User: The target is a sulfurtransferase from Trypanosomatidae, possibly a single domain of it, and the binder is a 73-residue minibinder.

Target sequence: MQHLTYAAMKALVTKKLSGDLHMCILDVRSTDEVAGGAIPASVNVPLDQLETALQLTADEFRKKYSAPKPEVSDHVVTYCLRGMRAERAAAALHSSGYRNVDVYPGSWAEWSEQEKCAA

Starting binder: NRPYAPIFRRFTRAEREVIDAILDREIRRLARLVRRARRAGDRRLERRLQRRLIRVDDLLEDLLRVLMEEDAQ

The predicted pose of the binder on its target:
Amino acid sequence: MQHLTYAAMKALVTKKLSGDLHMCILDVRSTDEVAGGAIPASVNVPLDQLETALQLTADEFRKKYSAPKPEVSDHVVTYCLRGMRAERAAAALHSSGYRNVDVYPGSWAEWSEQEKCAA
Amino acid sequence: NRPYAPIFRRFTRAEREVIDAILDREIRRLARLVRRARRAGDRRLERRLQRRLIRVDDLLEDLLRVLMEEDAQ
Repeated sequence: MQHLTYAAMKALVTKKLSGDLHMCILDVRSTDEVAGGAIPASVNVPLDQLETALQLTADEFRKKYSAPKPEVSDHVVTYCLRGMRAERAAAALHSSGYRNVDVYPGSWAEWSEQEKCAA
Repeated sequence: NRPYAPIFRRFTRAEREVIDAILDREIRRLARLVRRARRAGDRRLERRLQRRLIRVDDLLEDLLRVLMEEDAQ
């Protein structure tokens, strides 16, 4: 498990948006937090729903979260507002058999600040 | 760097889990209020509520750190 920098996270997002990378960016904030903005190409699964969401079938997950359910072999990166919910989410993913989980600890707070400066 | 972690270590695991649920609920409540202020164009209220949300998140950050340390034992 690695802790990604903003630069590493930006590179992953760019590649995912261009179609050059298959991976899951998991935003574990509440739905109301995400209404104020989210990292591009992310899927919102609030932390309190995560264990149940991982037990859903692929069709059920896609219907509920409007995104494909990540396979256990997929690269998954978790983020939240400031990192600790994402760490807890990564632990839950590991317990469910996900083998390639990283955390973006700067999360939405860092991303939104850095993207504002880039604009 | 974790000013609330020593306080949370004094609680039982069960008490920390109750506080976790309370802080999670407060974050959701504040996030809804931030969204409403934004839609209303009330930027002063939106910023004030966002700062309060960040303060509650600071508590949750420290609490989750303590819970994860305990789980790793």

What is the site like?

Model: Everything said here about binding, contacts and outcomes alike, comes from computed structures rather than measurements. The target offers an acidic patch, Asp32 and Glu33, which meets the binder's second helix. It also has a basic stretch, where Arg82, Arg85 and Arg88 lie alongside the nonpolar Leu81 and Met84, mostly facing the binder's third helix. The starting binder serves as the current lead until a mutant outperforms it.

User: What does serine in place of Arg38 do?

Model: Arg38, on the binder's second helix, only grazes the target's Ala35 and Gly36. The mutant scores below the current lead. It cannot be placed reliably on the target, and such light original contacts do not explain the loss.

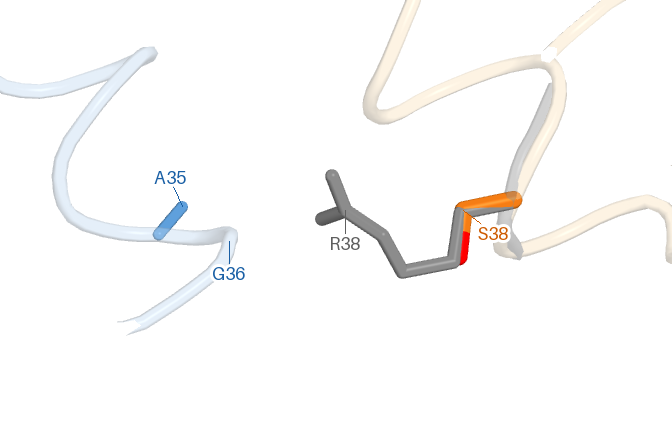
Serine in place of Arg38, overlaid on the current lead's pose near target Ala35 and Gly36, with the old side chain gray, the new one orange and target residues blue. Here and below, any dashes link polar atoms that lie close in one sampled model; the text goes by what most predictions agree on, which may be fewer bonds.

User: And phenylalanine in place of Leu67?

Model: Leu67, on the third helix, brushes the target's Arg88. The edit is predicted to be harmful, leaving the binder's position uncertain. Leucine's particular shape may suit this spot, so that being nonpolar is not enough.

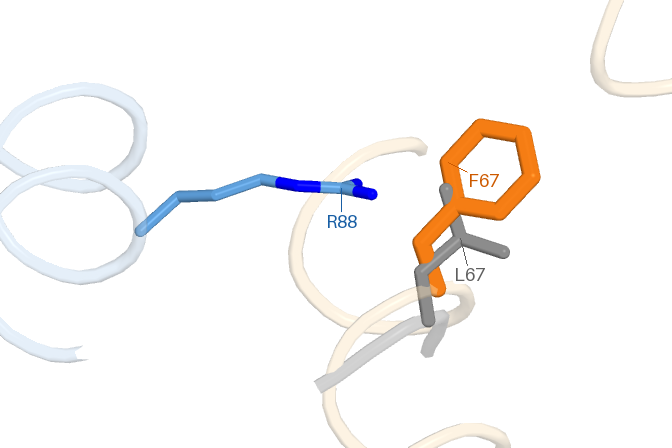
Phenylalanine in place of Leu67, with target Arg88.

User: What about threonine in place of Arg38?

Model: This also removes the arginine that skims the target's Ala35 and Gly36. The mutant is a poorer predicted binder, with no dependable pose. Serine and threonine both favor helices less than arginine does, and both lack its charge, so either property might matter.

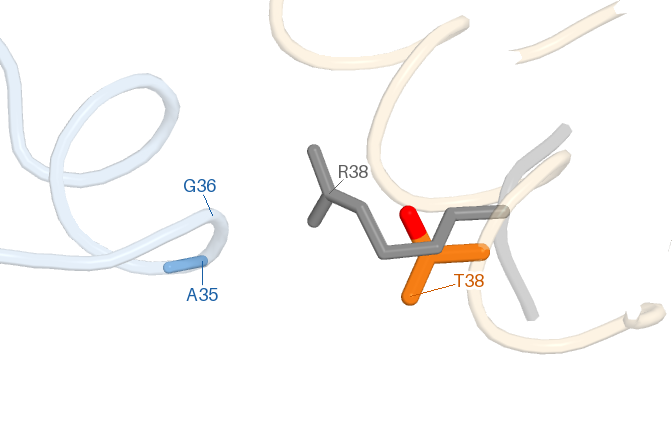
Threonine in place of Arg38, with target Ala35 and Gly36.

User: How does arginine in place of Ile54 fare?

Model: Ile54, on the third helix, lightly touches the target's Arg82. The modelled interaction gets weaker, and no clear arrangement emerges. Losing isoleucine's nonpolar bulk may be the cost, perhaps compounded by putting a positive charge near a target arginine.

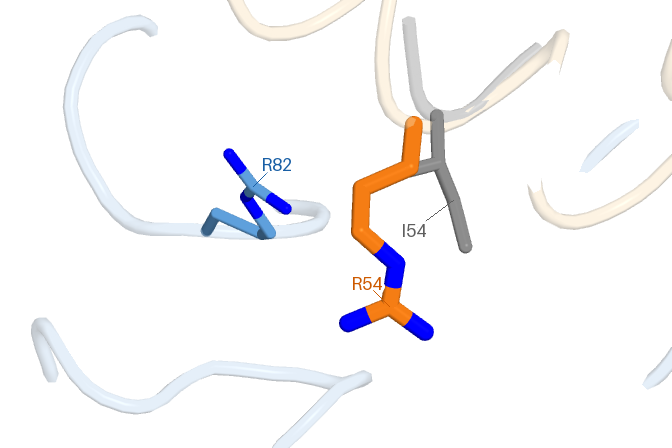
Arginine in place of Ile54, with target Arg82.

User: What happens with lysine in place of Leu67?

Model: The leucine sits just within reach of the target's Arg88. This mutant is predicted to bind more weakly, and its contacts are uncertain. Charge repulsion could contribute, but neutral phenylalanine also loses ground, so the shared cause may be the loss of leucine's fit.

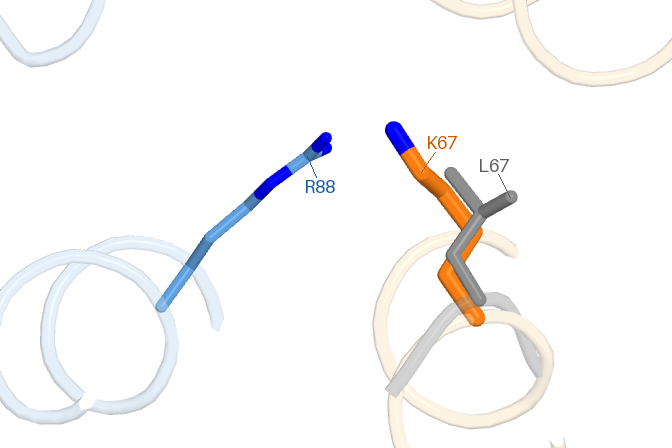
Lysine in place of Leu67, overlaid on the current lead's pose beside target Arg88.

User: And tryptophan in place of Leu64?

Model: Leu64, on the third helix, nestles against the target's Met84, Arg85 and Arg88. Tryptophan here scores below the current lead and yields no trustworthy pose. Arginine has a hydrocarbon stem that leucine can lie against, and a large double ring probably does not fit the same space.

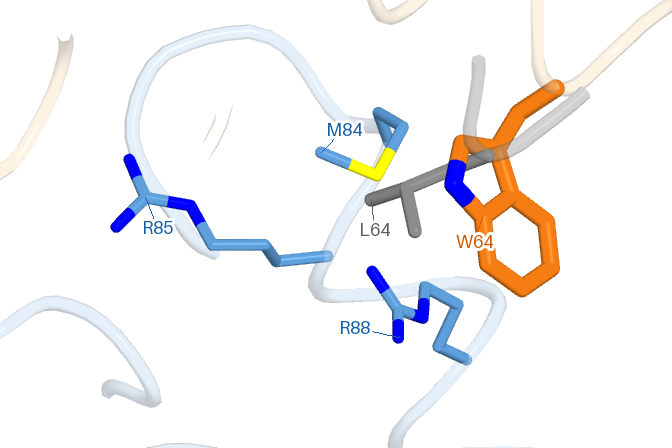
Tryptophan in place of Leu64, with target Met84, Arg85 and Arg88.

User: What does alanine in place of Ile54 do?

Model: It trims the side chain that grazes the target's Arg82. The edit is predicted to be harmful, and the binder's placement becomes unclear. Since alanine adds no charge, both results at this position suggest that isoleucine itself contributes, possibly through local packing.

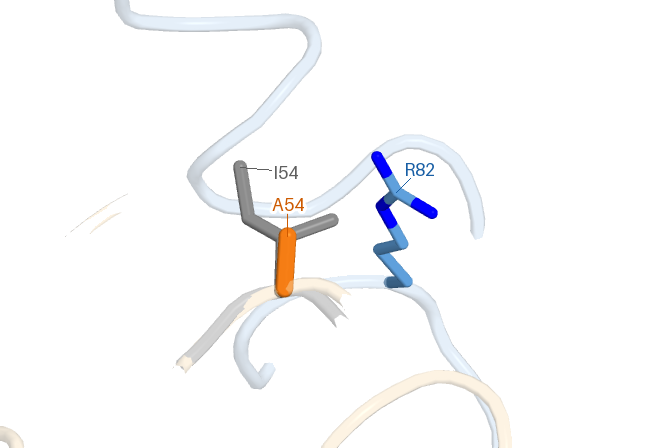
Alanine in place of Ile54, overlaid on the current lead's pose beside target Arg82.

User: How about valine in place of Glu61?

Model: Glu61, on the third helix, rests against the target's Arg82 and Met84 and hydrogen-bonds to the backbone of that methionine. With valine, the modelled interaction gets weaker. The new pose is unreliable, but valine's side chain cannot make that bond or complement the nearby positive charge, which likely accounts for the loss.

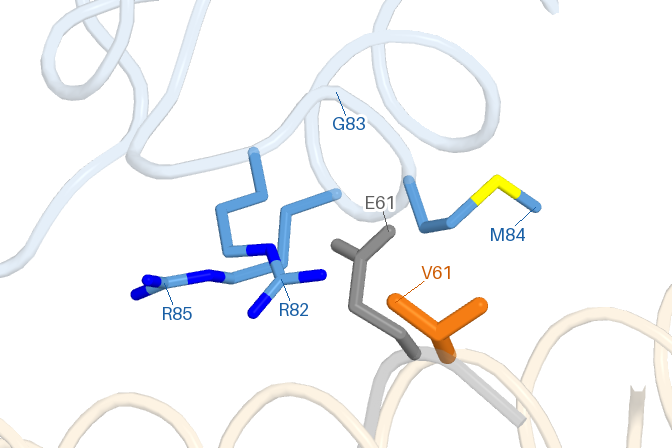
Valine in place of Glu61, with target Arg82, Gly83, Met84 and Arg85.

User: And valine in place of Ile27?

Model: Ile27, on the second helix, leans on the target's Glu33. The mutant is a poorer predicted binder and has no well-defined placement. Valine is just one carbon smaller, which suggests that this position is sensitive to exact size and shape.

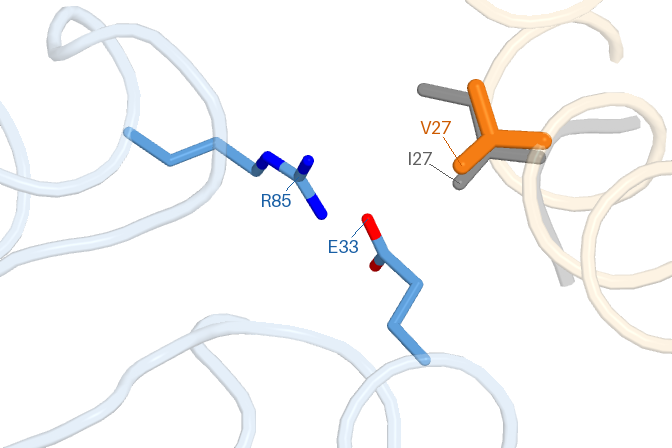
Valine in place of Ile27, with target Glu33 and Arg85.

User: What comes of tryptophan in place of Ala31?

Model: Ala31, on the second helix, sits against the target's Asp32 and Glu33. The mutant is predicted to bind more weakly, with no credible pose. Where a lone methyl group already reaches the target, there is probably little room for a ring.

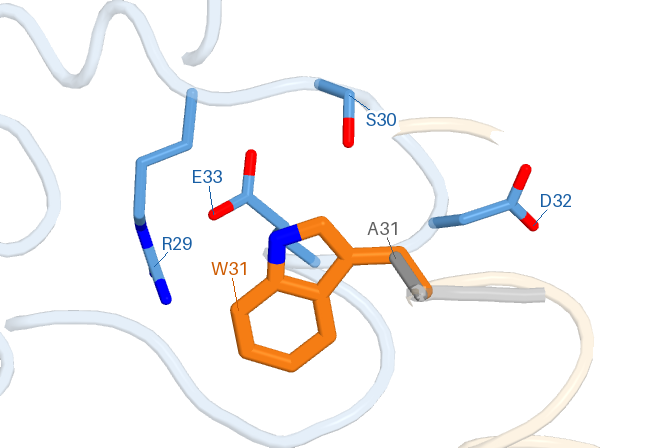
Tryptophan in place of Ala31, overlaid on the current lead's pose near target Arg29, Ser30, Asp32 and Glu33.

User: What about alanine in place of Met68?

Model: Met68, on the third helix, lies across the target's Glu87 and Arg88. This mutant scores below the current lead. Its contacts cannot be read with confidence, but alanine is presumably too short to cover the surface that methionine reaches.

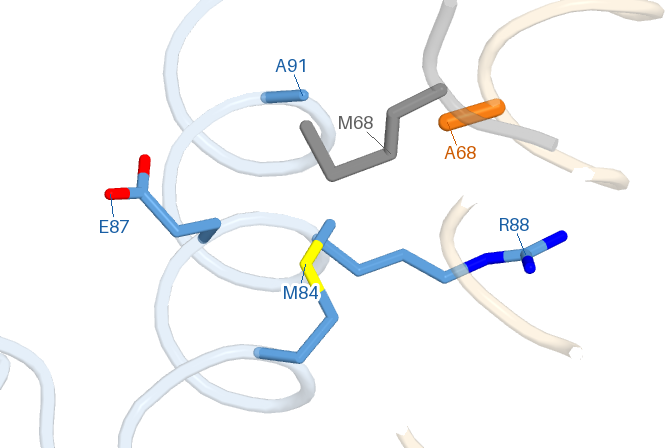
Alanine in place of Met68, with target Met84, Glu87, Arg88 and Ala91.

User: And serine in place of Asp20?

Model: Asp20, on the second helix, forms a salt bridge with the target's Arg88. The edit is predicted to be harmless, scoring about level with the current lead. Ser20 makes no lasting target contact, while the binder's Met68 gains one with the target's Met84. The bridge may be worth little, or the new packing may offset its loss. The starting binder remains the current lead.

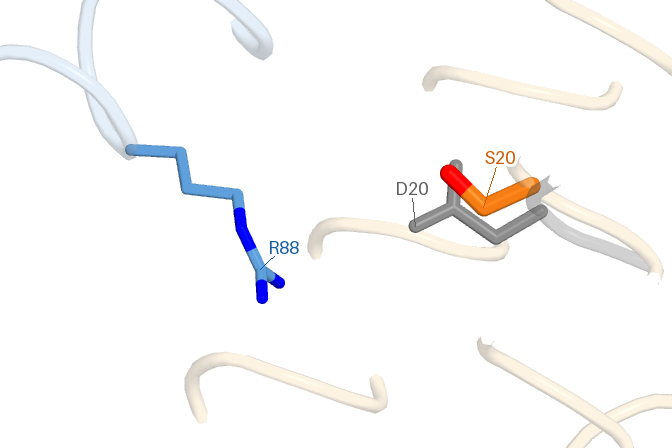
Serine in place of Asp20, with target Arg88.

User: What does alanine in place of Arg65 do?

Model: Arg65, on the third helix, presses against the target's Met84. The mutant is predicted to bind far more tightly and becomes the current lead. Ala65 hardly reaches Met84, but the binder's Met68 now settles against that residue, and its Ile54 gains a backbone hydrogen bond with the target's Arg82. Removing a long, positive side chain near an arginine-rich surface plausibly lets the helix seat better. The Met68 contact alone is an unlikely explanation, since it also appears with Ser20.

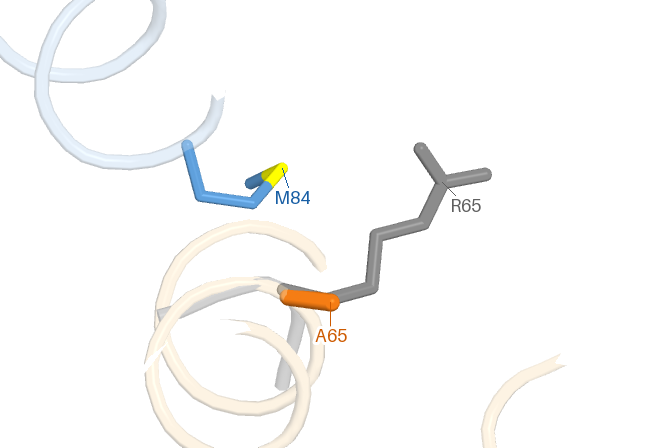
Alanine in place of Arg65, with target Met84.

User: How does tyrosine in place of Ile27 fare?

Model: In the current lead, which carries Ala65, Ile27 only brushes the target's Glu33 and Arg85. The modelled interaction gets much weaker, and the binder has no reliable position. With both smaller valine and larger tyrosine losing ground, the space seems matched to isoleucine.

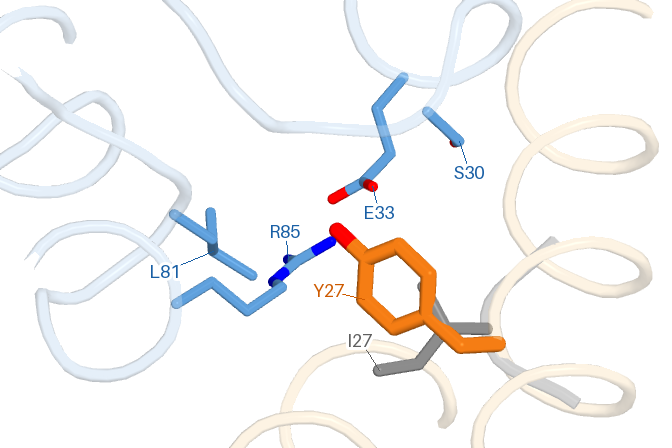
Tyrosine in place of Ile27, overlaid on the current lead's pose near target Ser30, Glu33, Leu81 and Arg85.

User: And asparagine in place of Arg35?

Model: Arg35, on the second helix, makes a salt bridge with the target's Asp32 and touches the target's Ala35. The mutant scores far above the current lead and replaces it, carrying Ala65 along. Asn35 hydrogen-bonds to the backbone of the target's Asp32, while the binder's Arg32 takes over the salt bridge. The binder's Ile27 rests on the target's Glu33 again, although its Arg13 is also back near the like-charged target Arg88. The gain may come from adding a short-range backbone bond while a neighbor preserves the charge pairing.

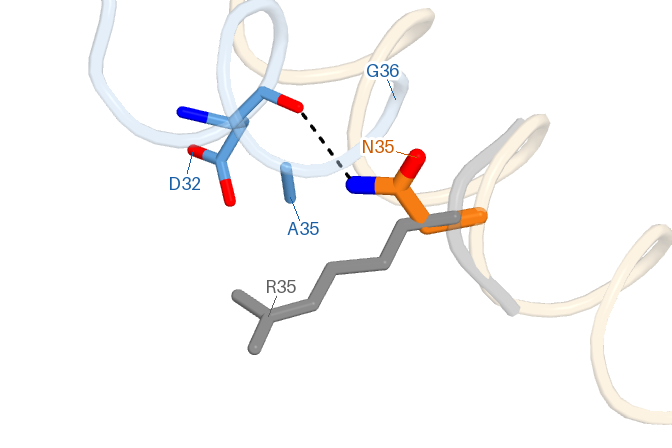
Asparagine in place of Arg35, with target Asp32, Ala35 and Gly36.

User: What happens with tryptophan in place of Leu67?

Model: Leu67 still makes only glancing contact with the target's Arg88. The edit is predicted to be very harmful and leaves the pose unresolved. As with phenylalanine and lysine, leucine's fit may be what is lost, though its slight target contact does not explain so large an effect.

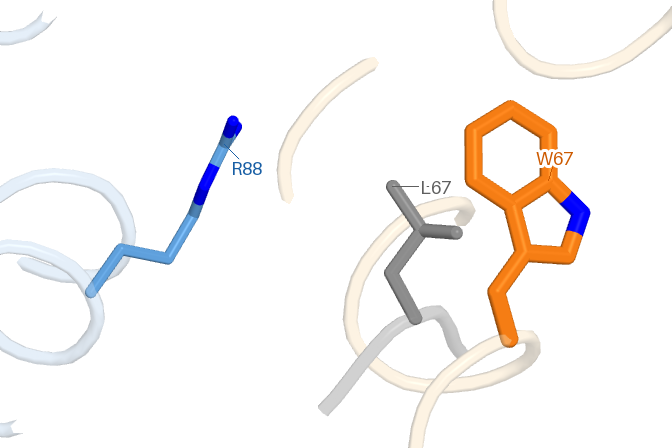
Tryptophan in place of Leu67, with target Arg88.

User: How about glutamate in place of Asp20?

Model: Asp20 pairs with the target's Arg88 in the current lead too. The modelled interaction is essentially unchanged, and the edit is not carried forward. Glu20 keeps the salt bridge. Taken with the serine result, this suggests a tolerant position.

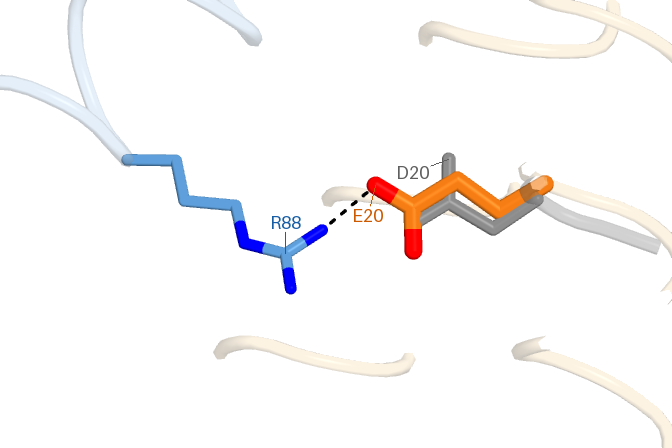
Glutamate in place of Asp20, with target Arg88.

User: And tyrosine in place of Ala31?

Model: Ala31 remains tucked against the target's Asp32 and Glu33. The mutant is a far poorer predicted binder, with no convincing placement. Like tryptophan, tyrosine probably holds the second helix away from the acidic patch.

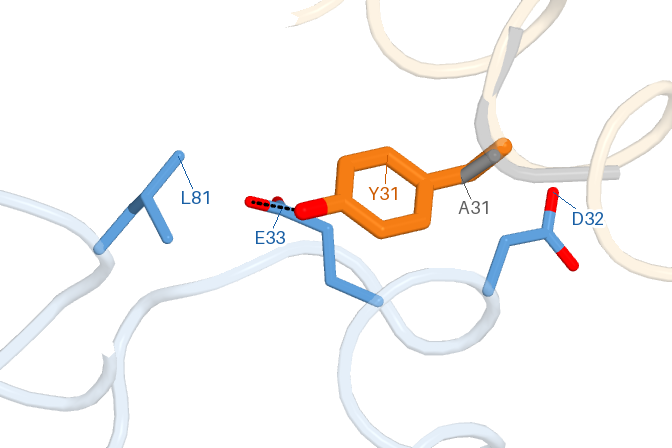
Tyrosine in place of Ala31, with target Asp32, Glu33 and Leu81.

User: Which design is best overall?

Model: It is the one with alanine in place of Arg65 and asparagine in place of Arg35. It scores far above the starting binder, and its interface is predicted with confidence.

Its sequence: NRPYAPIFRRFTRAEREVIDAILDREIRRLARLVNRARRAGDRRLERRLQRRLIRVDDLLEDLLAVLMEEDAQ

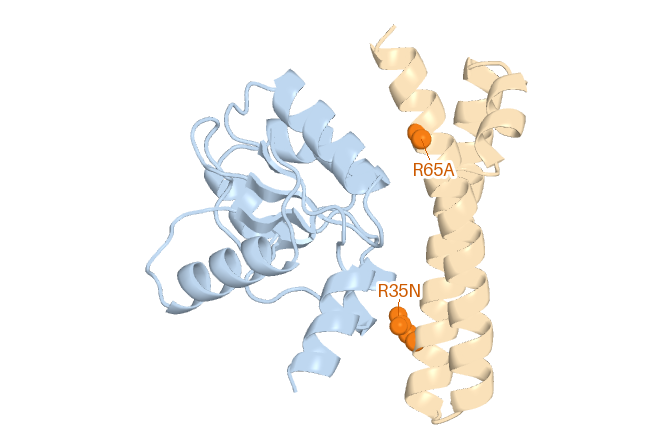
The whole final complex, with the target pale blue, the binder pale orange and the changed side chains, Asn35 and Ala65, as orange spheres.

User: What does this target want from a binder?

Model: Along the target's basic stretch, the predictions favor acidic and medium-sized nonpolar side chains. The binder's Asp57 pairs with the target's Arg82 and Arg85, and its Asp58 with Arg82, though no mutant tests either aspartate. The binder's Glu61 bonds to the backbone of target Met84, while its Leu64 and Met68 together cover target Met84, Arg85, Glu87 and Arg88. At binder position 65, small, neutral alanine is much preferred to arginine.

At the acidic patch, they favor a close fit, with the binder's Ile27 and Ala31 against the surface, its Asn35 bonding to the backbone of target Asp32, and its Arg32 supplying the opposite charge. Binder position 20 accepts aspartate, glutamate or serine, so a visible salt bridge need not be essential.

The predictions argue against aromatic rings at binder positions 27, 31, 64 and 67, and against shortening Ile27 or Met68 or giving up the polar tip of Glu61. They also favor keeping the binder's Arg38, Ile54 and Leu67, where even a light contact with the target does not mean the residue is free to change.